# Editing a minibinder against a PadR family regulator

A tyrosine on one of the target's helices lay amid the binding site, with a small nonpolar patch and several arginines nearby. The target was a PadR family transcriptional regulator from Microbacteriaceae, and the binder was an 84-residue helical miniprotein. All structures and effects on binding here were computed from a model's assessment of the interface, not measured.

Target sequence: MKNQLSSTSFWILSALASGRMHGYAILRDVERSTEGDVTLRVTTLYAALERLEADDLIRQDGEQVVDGRARRYFVLTDSGRLRLQESADRMQRAADHARSRIRPQAPHLAPPKAAEA

Starting binder: NAIEEFARRFGGSEPAREFAEALQALRAAYEDGDEDEDDDEIEKAYNRAQRALESLEETFDDEELEEAADLFDELWAFRRRRRR

Computed backbone of the complex, before any changes:
Amino acid sequence: MKNQLSSTSFWILSALASGRMHGYAILRDVERSTEGDVTLRVTTLYAALERLEADDLIRQDGEQVVDGRARRYFVLTDSGRLRLQESADRMQRAADHARSRIRPQAPHLAPPKAAEA
Amino acid sequence: NAIEEFARRFGGSEPAREFAEALQALRAAYEDGDEDEDDDEIEKAYNRAQRALESLEETFDDEELEEAADLFDELWAFRRRRRR
């Protein structure tokens, strides 16, 4: 269980896999990538970033002044990339398993239909 | 000062005024000191700022929301330094 990423953490790492981002960019990317299924409050985002940084899955990569305000940027670490890949692989296997159970059954010996005619 | 400029530029919006006031309260709490901790007041101010920001999402475009989030992040980063 400790190796599994939460849904929030998975999508944050996925956003940063595409490149260096600041907090609002991550928030918007997660919302867009999940078509609104995962929406984060700003406070929730920064708490999650703090935990991911403590686990060495992300790190701060500089700070810039934009229009007189500070903007912190984040990147994946090598550990973060590995954890994301492992999580994605696990999800793929889980999805394949579920699909194999759900897919439409071929007609098998279902009760005979009423005479077609 | 960025918070004051934000408040001036968007002063016609009640949620923007609430957001700026909450951030100013946070900055004041962090600068005032740490002897009484003020954890409840700090949490209340963050909650006010978050609710105001959610209201701004109804009227602000992405660039305006990005600016607001940057202001929020600055206070969050300051909180981390103070926690040590």

Each mutant was compared with the baseline, meaning the best design up to that point. Edited residues always belong to the binder.

## Around the target's Arg41 to Tyr46 stretch

Gln50Asp changed a helix 3 glutamine that lay against target Arg41 and hydrogen-bonded to the backbone of target Val42 and Thr43. Binding was predicted to be preserved, and the baseline stayed. The aspartate formed a salt bridge with Arg41 and a hydrogen bond with Thr43, apparently an even trade.

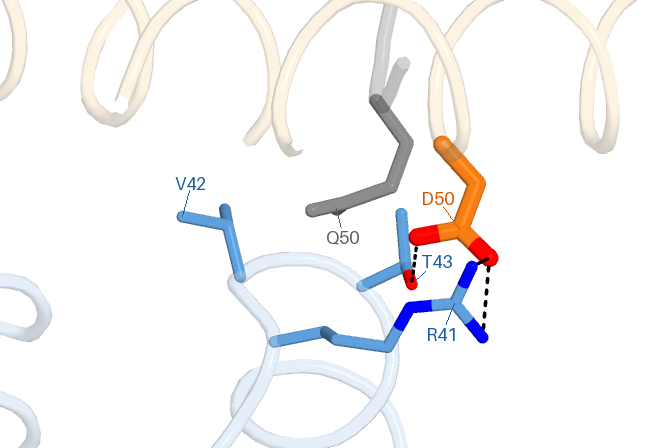
Gln50Asp beside target Arg41, Val42 and Thr43, with the old side chain gray, the new one orange and target residues blue. In every panel, a dashed line is a polar contact in that particular model; the description keeps to bonds found in a majority of the models.

Gln50Gly, Asp73Ser and Trp76Arg came together. Asp73 had touched target Tyr46 and paired with Arg72, while Trp76 had covered target Tyr46 and Ala47. The computed call was much weaker binding than the baseline. No reliable pose emerged, possibly because aromatic packing and a salt bridge were removed at once.

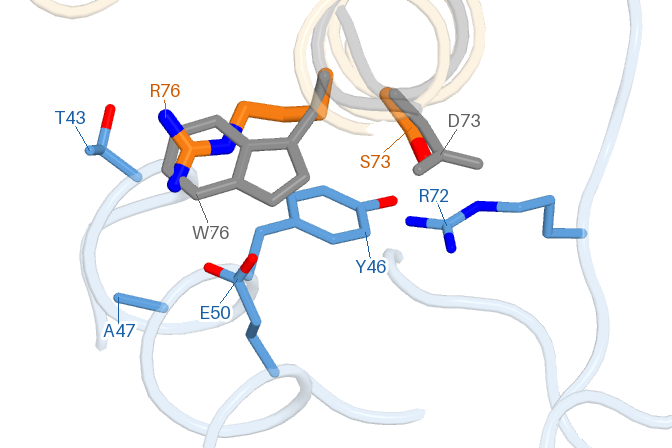
Trp76Arg and Asp73Ser, overlaid on the baseline pose near target Tyr46, Ala47 and Arg72.

Leu71Tyr, Phe72Gln and Arg79Glu altered, respectively, contact with target Arg69, packing against target Val42, Thr43 and Tyr46, and a salt bridge to target Glu50. This mutant showed a large loss of predicted affinity. Its placement was uncertain; losing the ring or setting acid against acid could each have contributed.

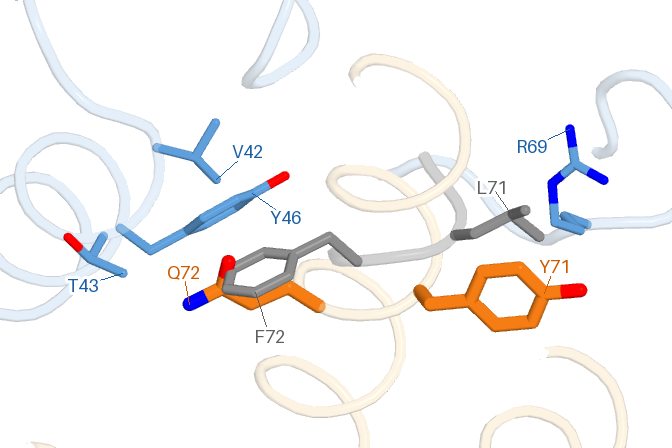
Phe72Gln and Leu71Tyr with target Val42, Thr43, Tyr46 and Arg69.

## The target's Tyr24 and Arg69 side

Ala2Leu, Leu53Lys and Leu65Val replaced residues resting on target Arg69, Val42 and Tyr24, respectively. Under these edits, predicted affinity fell sharply. The binder found no convincing position, perhaps partly because lysine's charge suited the valine poorly.

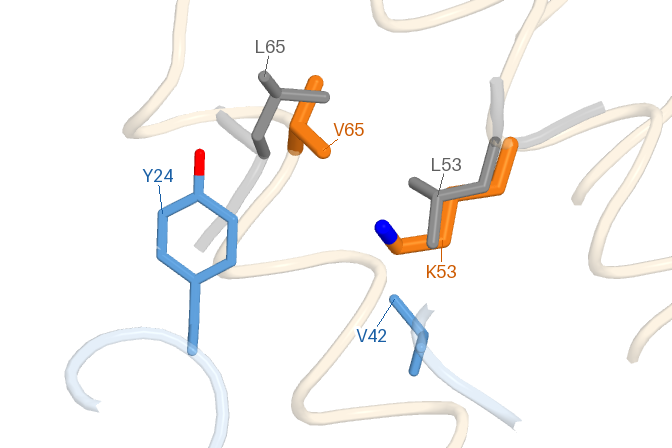
Leu53Lys and Leu65Val, overlaid on the baseline pose near target Tyr24 and Val42.

Glu67Arg, Asp70Val and Asp73Tyr changed three acids that between them met target Tyr46, Arg69, Arg71 and Arg72. Binding was predicted to be severely impaired. There was no dependable pose, and lost charge complementarity with the arginines seemed the likely cause.

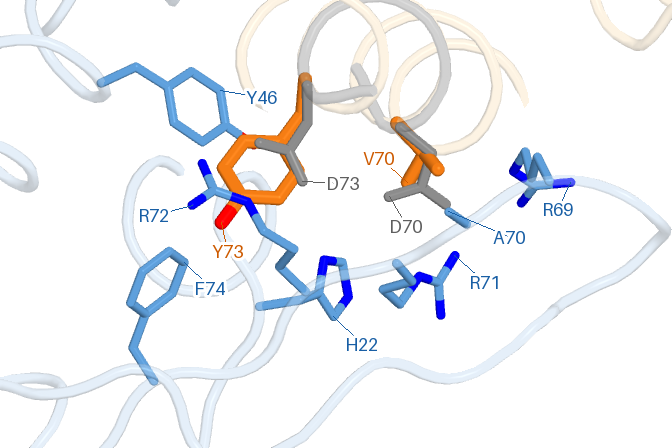
Asp70Val and Asp73Tyr, overlaid on the baseline pose near target Tyr46, Arg69, Arg71 and Arg72.

Asp62Pro, Glu67Asp and Phe72Leu involved a salt bridge to target Arg28, contact with target Arg69 and the ring against target Tyr46. The computed call was far weaker binding. The complex was poorly defined. Proline may have disturbed helix 4, or leucine may have underfilled the ring's space.

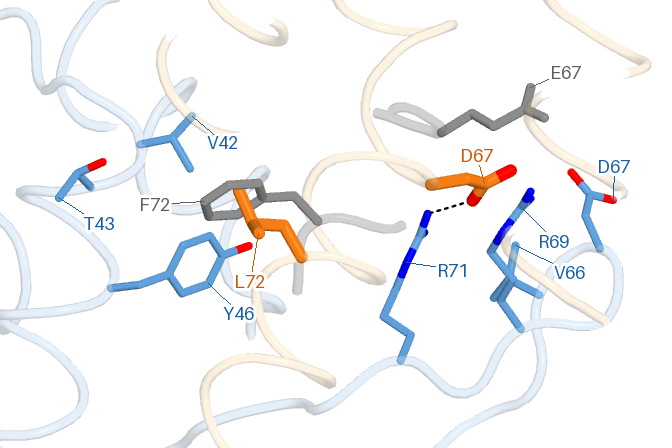
Glu67Asp and Phe72Leu with target Val42, Thr43, Tyr46 and Arg69.

## The target's Glu50 and Arg72 edge

Ala2Gly, Leu53Phe and Ala77Lys changed neighbors of target Arg69, Val42 and Arg72, respectively. The mutant lost predicted affinity. Gly2 made no steady contact, Phe53 reached target Tyr24 as well as Val42, and Lys77 paired with target Glu63 while still touching Arg72. Binder Glu66 lost its hydrogen bond to target His22, but these mixed changes offered no clear explanation.

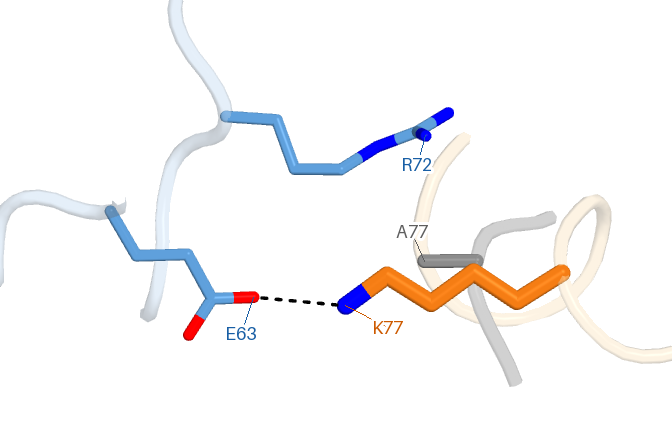
Ala77Lys with target Glu63 and Arg72.

Arg79Trp alone replaced a salt-bridge partner of target Glu50. Under this edit, modelled affinity moved downward. The tryptophan found no lasting contact, and binder Arg80 lost its bridge to target Glu53, suggesting that this acidic patch preferred positive charge to bulk.

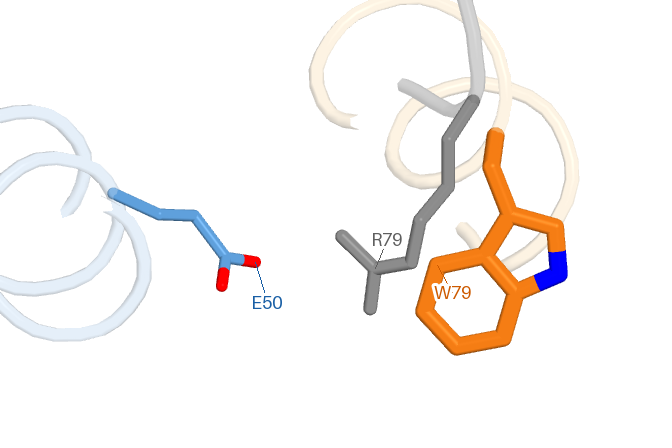
Arg79Trp with target Glu50.

Glu54Gln, Glu74Gln and Arg80Glu followed. Glu54 had paired with target Arg41, Glu74 had grazed target Ala70, and Arg80 had bridged target Glu50 and Glu53 while close to Arg72. Predicted binding was impaired. Gln54 kept only packing, Gln74 hydrogen-bonded to the Ala70 backbone, and Glu80 paired with Arg72 but sat near the like-charged Glu53. The lost salt bridges probably outweighed the new bonds.

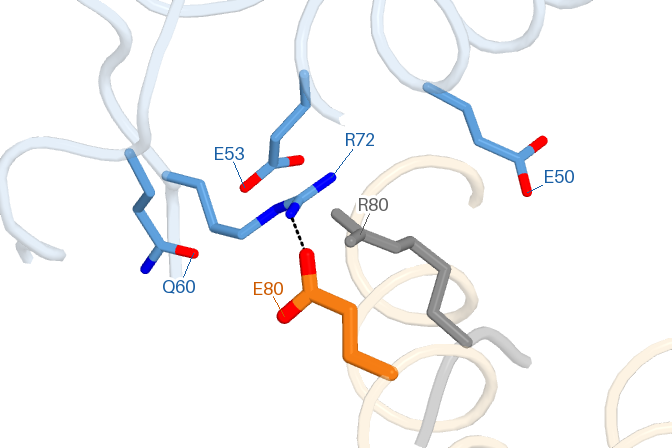
Arg80Glu with target Glu50, Glu53, Gln60 and Arg72.

## Between the target's Tyr46 and Tyr24

Asp73Glu lengthened the acid that touched target Tyr46 and paired with target Arg72. The computed call was improved binding, and this became the baseline. Glu73 exchanged the salt bridge for hydrogen bonds to Tyr46 and the Arg72 backbone, while binder Trp76 gained one to the Tyr46 backbone. The extra reach plausibly let helix 4 settle better.

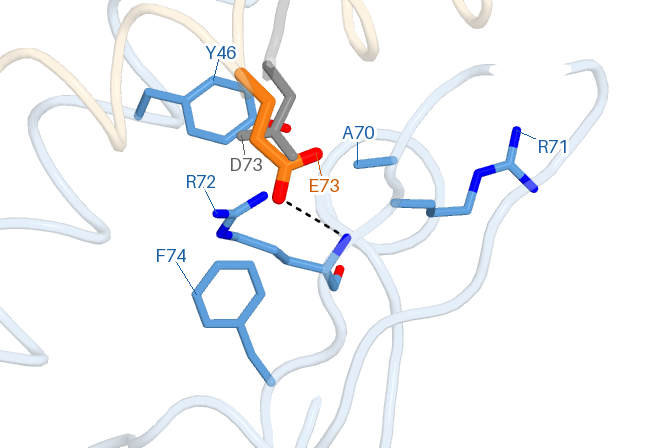
Asp73Glu with target Tyr46, Arg72 and Phe74.

Glu66Ile, Ala69Met and Glu73Ser changed that new glutamate and two residues earlier in the helix. Glu66 had engaged target His22, Tyr24 and Arg71, and Ala69 had sat against target Tyr24 and Val42. The result was a large predicted affinity loss. Ile66 and Ser73 made only packing contacts, Met69 extended to target His22, Leu27 and Tyr46, and the pose shifted, costing helix 3 contacts with target Arg41. Methionine may have acted as a wedge, although the missing polar bonds could also have mattered.

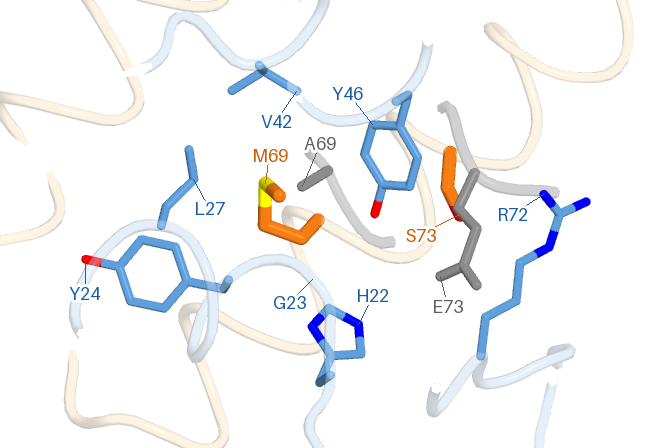
Ala69Met and Glu73Ser with target His22, Tyr24, Leu27, Val42 and Tyr46.

Glu54Asp, Leu65Met and Glu73Ser were combined next. On the target, Glu54 had touched Arg41 and hydrogen-bonded to Thr43, Leu65 had met Tyr24 and Val42, and Glu73 had held Tyr46 and Arg72. Predicted affinity moved upward, and all three edits entered the baseline. Asp54 made a salt bridge with Arg41 while keeping the Thr43 bond, Met65 lay on Tyr24, and Ser73 on Tyr46. Binder Glu66 also gained a bridge to target Arg28. Better charge pairing was a plausible reason, but no single edit could be credited.

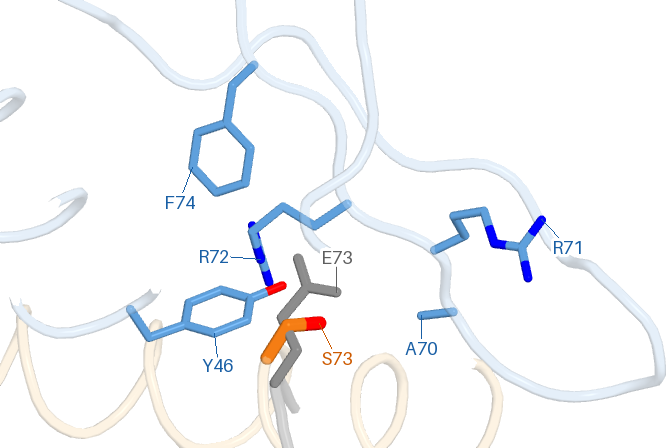
Glu73Ser with target Tyr46, Arg72 and Phe74.

## Across binder helices 3 and 4

Gln50Gly removed a side chain that now rested only on target Thr43. Binding was predicted to be preserved, and the edit was not kept. Glycine just brushed Thr43, while binder Phe72 regained contact with it. The glutamine therefore looked dispensable in this background.

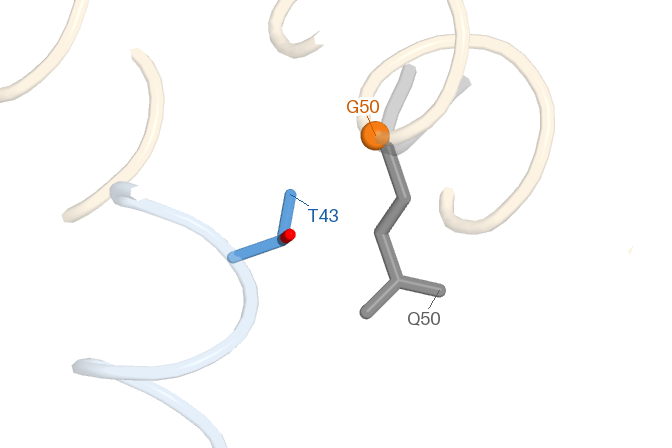
Gln50Gly with target Thr43.

Arg51Asp, Glu66Ile and Glu74Thr changed two residues with little or no target contact, plus Glu66, which touched target Tyr24, hydrogen-bonded to His22 and bridged Arg28 and Arg71. The computed call was much weaker binding. No trustworthy pose remained. Losing the Glu66 network was the likeliest cause, though that edit was not isolated.

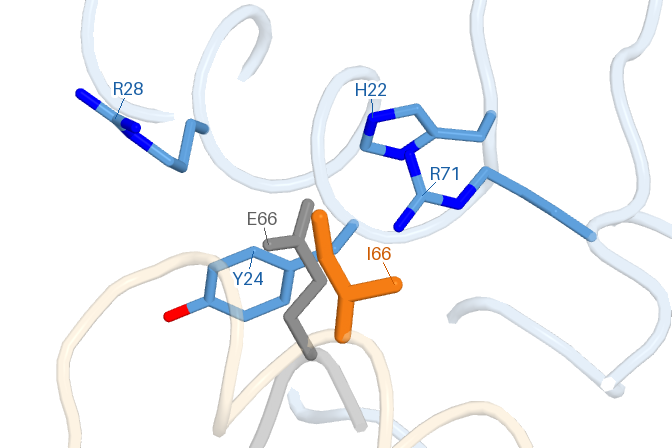
Glu66Ile with target His22, Tyr24, Arg28 and Arg71.

Glu57Asp shortened an acid that leaned on target Arg41 and hydrogen-bonded to the target's Val42 backbone. Predicted affinity was about level, so the baseline stood. Asp57 only skimmed Arg41, implying that the longer side chain's contacts had added little.

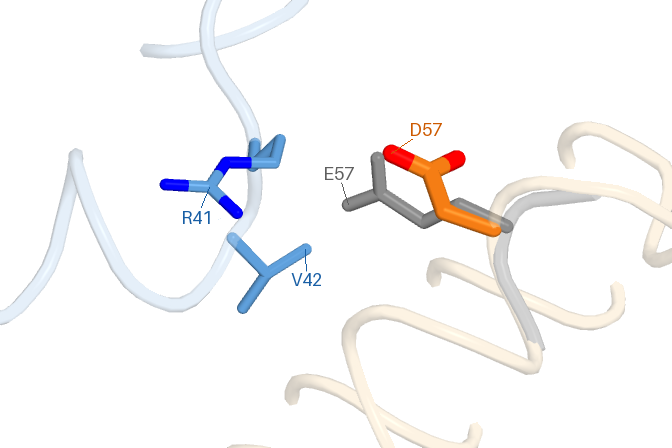
Glu57Asp with target Arg41 and Val42.

Trp76Arg replaced a residue that nestled among target Tyr46, Leu49, Glu50 and Phe74 and hydrogen-bonded to the Tyr46 backbone. Under this single edit, predicted affinity dropped steeply. The binder could not be placed reliably. Even with Glu50 nearby, a flexible, charged arginine presumably could not replace the indole's broad nonpolar face.

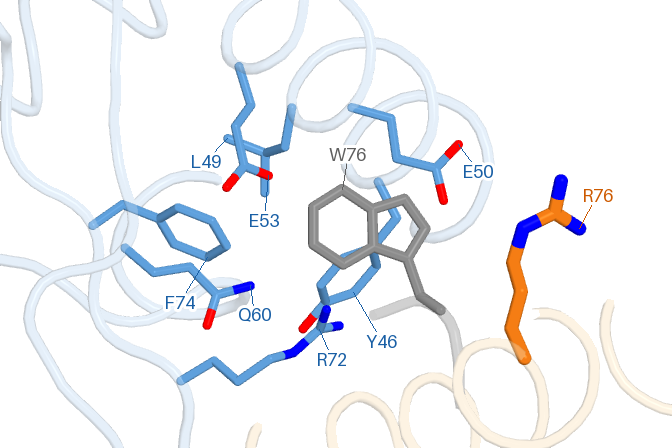
Trp76Arg with target Tyr46, Leu49, Glu50 and Phe74.

Leu53Phe enlarged the residue against target Val42 and Thr43. Modelled binding was greatly impaired, with no well-defined pose. Crowding was a possible reason, but the same ring had found room in the earlier, less damaging combination, so its cost may have depended on its neighbors.

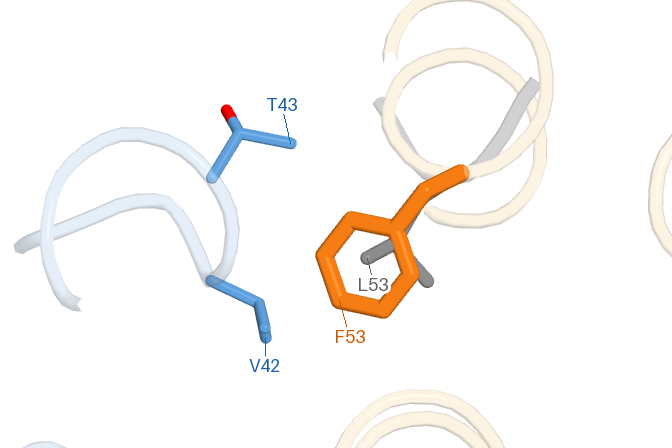
Leu53Phe, overlaid on the baseline pose near target Val42 and Thr43.

Ala2Pro, Glu66Ile and Phe72Tyr altered the contact with target Arg69, the Glu66 network and the ring on target Tyr46. The computed call was weaker binding than the baseline. On the target, Pro2 grazed Gly68 and Arg69, Ile66 lay against His22 and Tyr24, and Tyr72 met Thr43 and Tyr46. The absent salt bridges at binder position 66 probably contributed, as might the lost bridge from binder Arg80 to target Glu50.

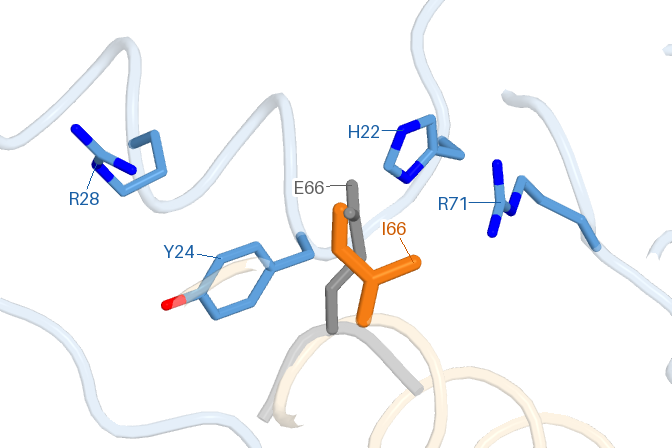
Glu66Ile with target His22, Tyr24, Arg28 and Arg71.

## The whole interface

The best design carried Glu54Asp, Leu65Met and Asp73Ser, the last reached by way of glutamate. Its interface was modelled with confidence, and it was predicted to bind far better than the start.

Final binder: NAIEEFARRFGGSEPAREFAEALQALRAAYEDGDEDEDDDEIEKAYNRAQRALDSLEETFDDEEMEEAADLFSELWAFRRRRRR

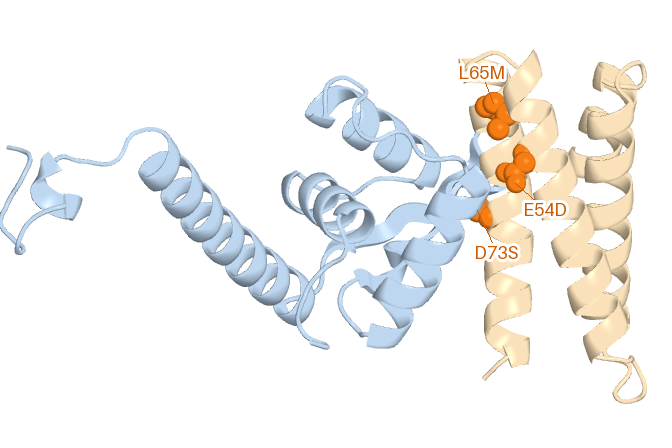
The final complex, with the target pale blue, the binder pale orange and side chains that differ from the start as orange spheres.

The predictions favored a close-fitting nonpolar center. The clearest evidence was for binder Trp76 against target Tyr46, Leu49 and Phe74, and binder Leu53 against target Val42 and Thr43. An aromatic ring at binder position 72, a small residue at 69 and methionine at 65 had support only from combined edits.

Around that center, the predictions favored matched charges: binder Asp54 for target Arg41, Glu66 for target Arg28 and Arg71, Asp70 for target Arg69 and Arg71, and Arg79 and Arg80 for the target's Glu50 and Glu53 patch. At binder position 73, glutamate outperformed aspartate, and serine fitted alongside Asp54 and Met65. Positions 50 and 57 tolerated the smaller residues tried. The changes to avoid, by prediction, were arginine at 76, phenylalanine at 53, tryptophan at 79, and combinations that put nonpolar residues in place of the acids at 66 or 70.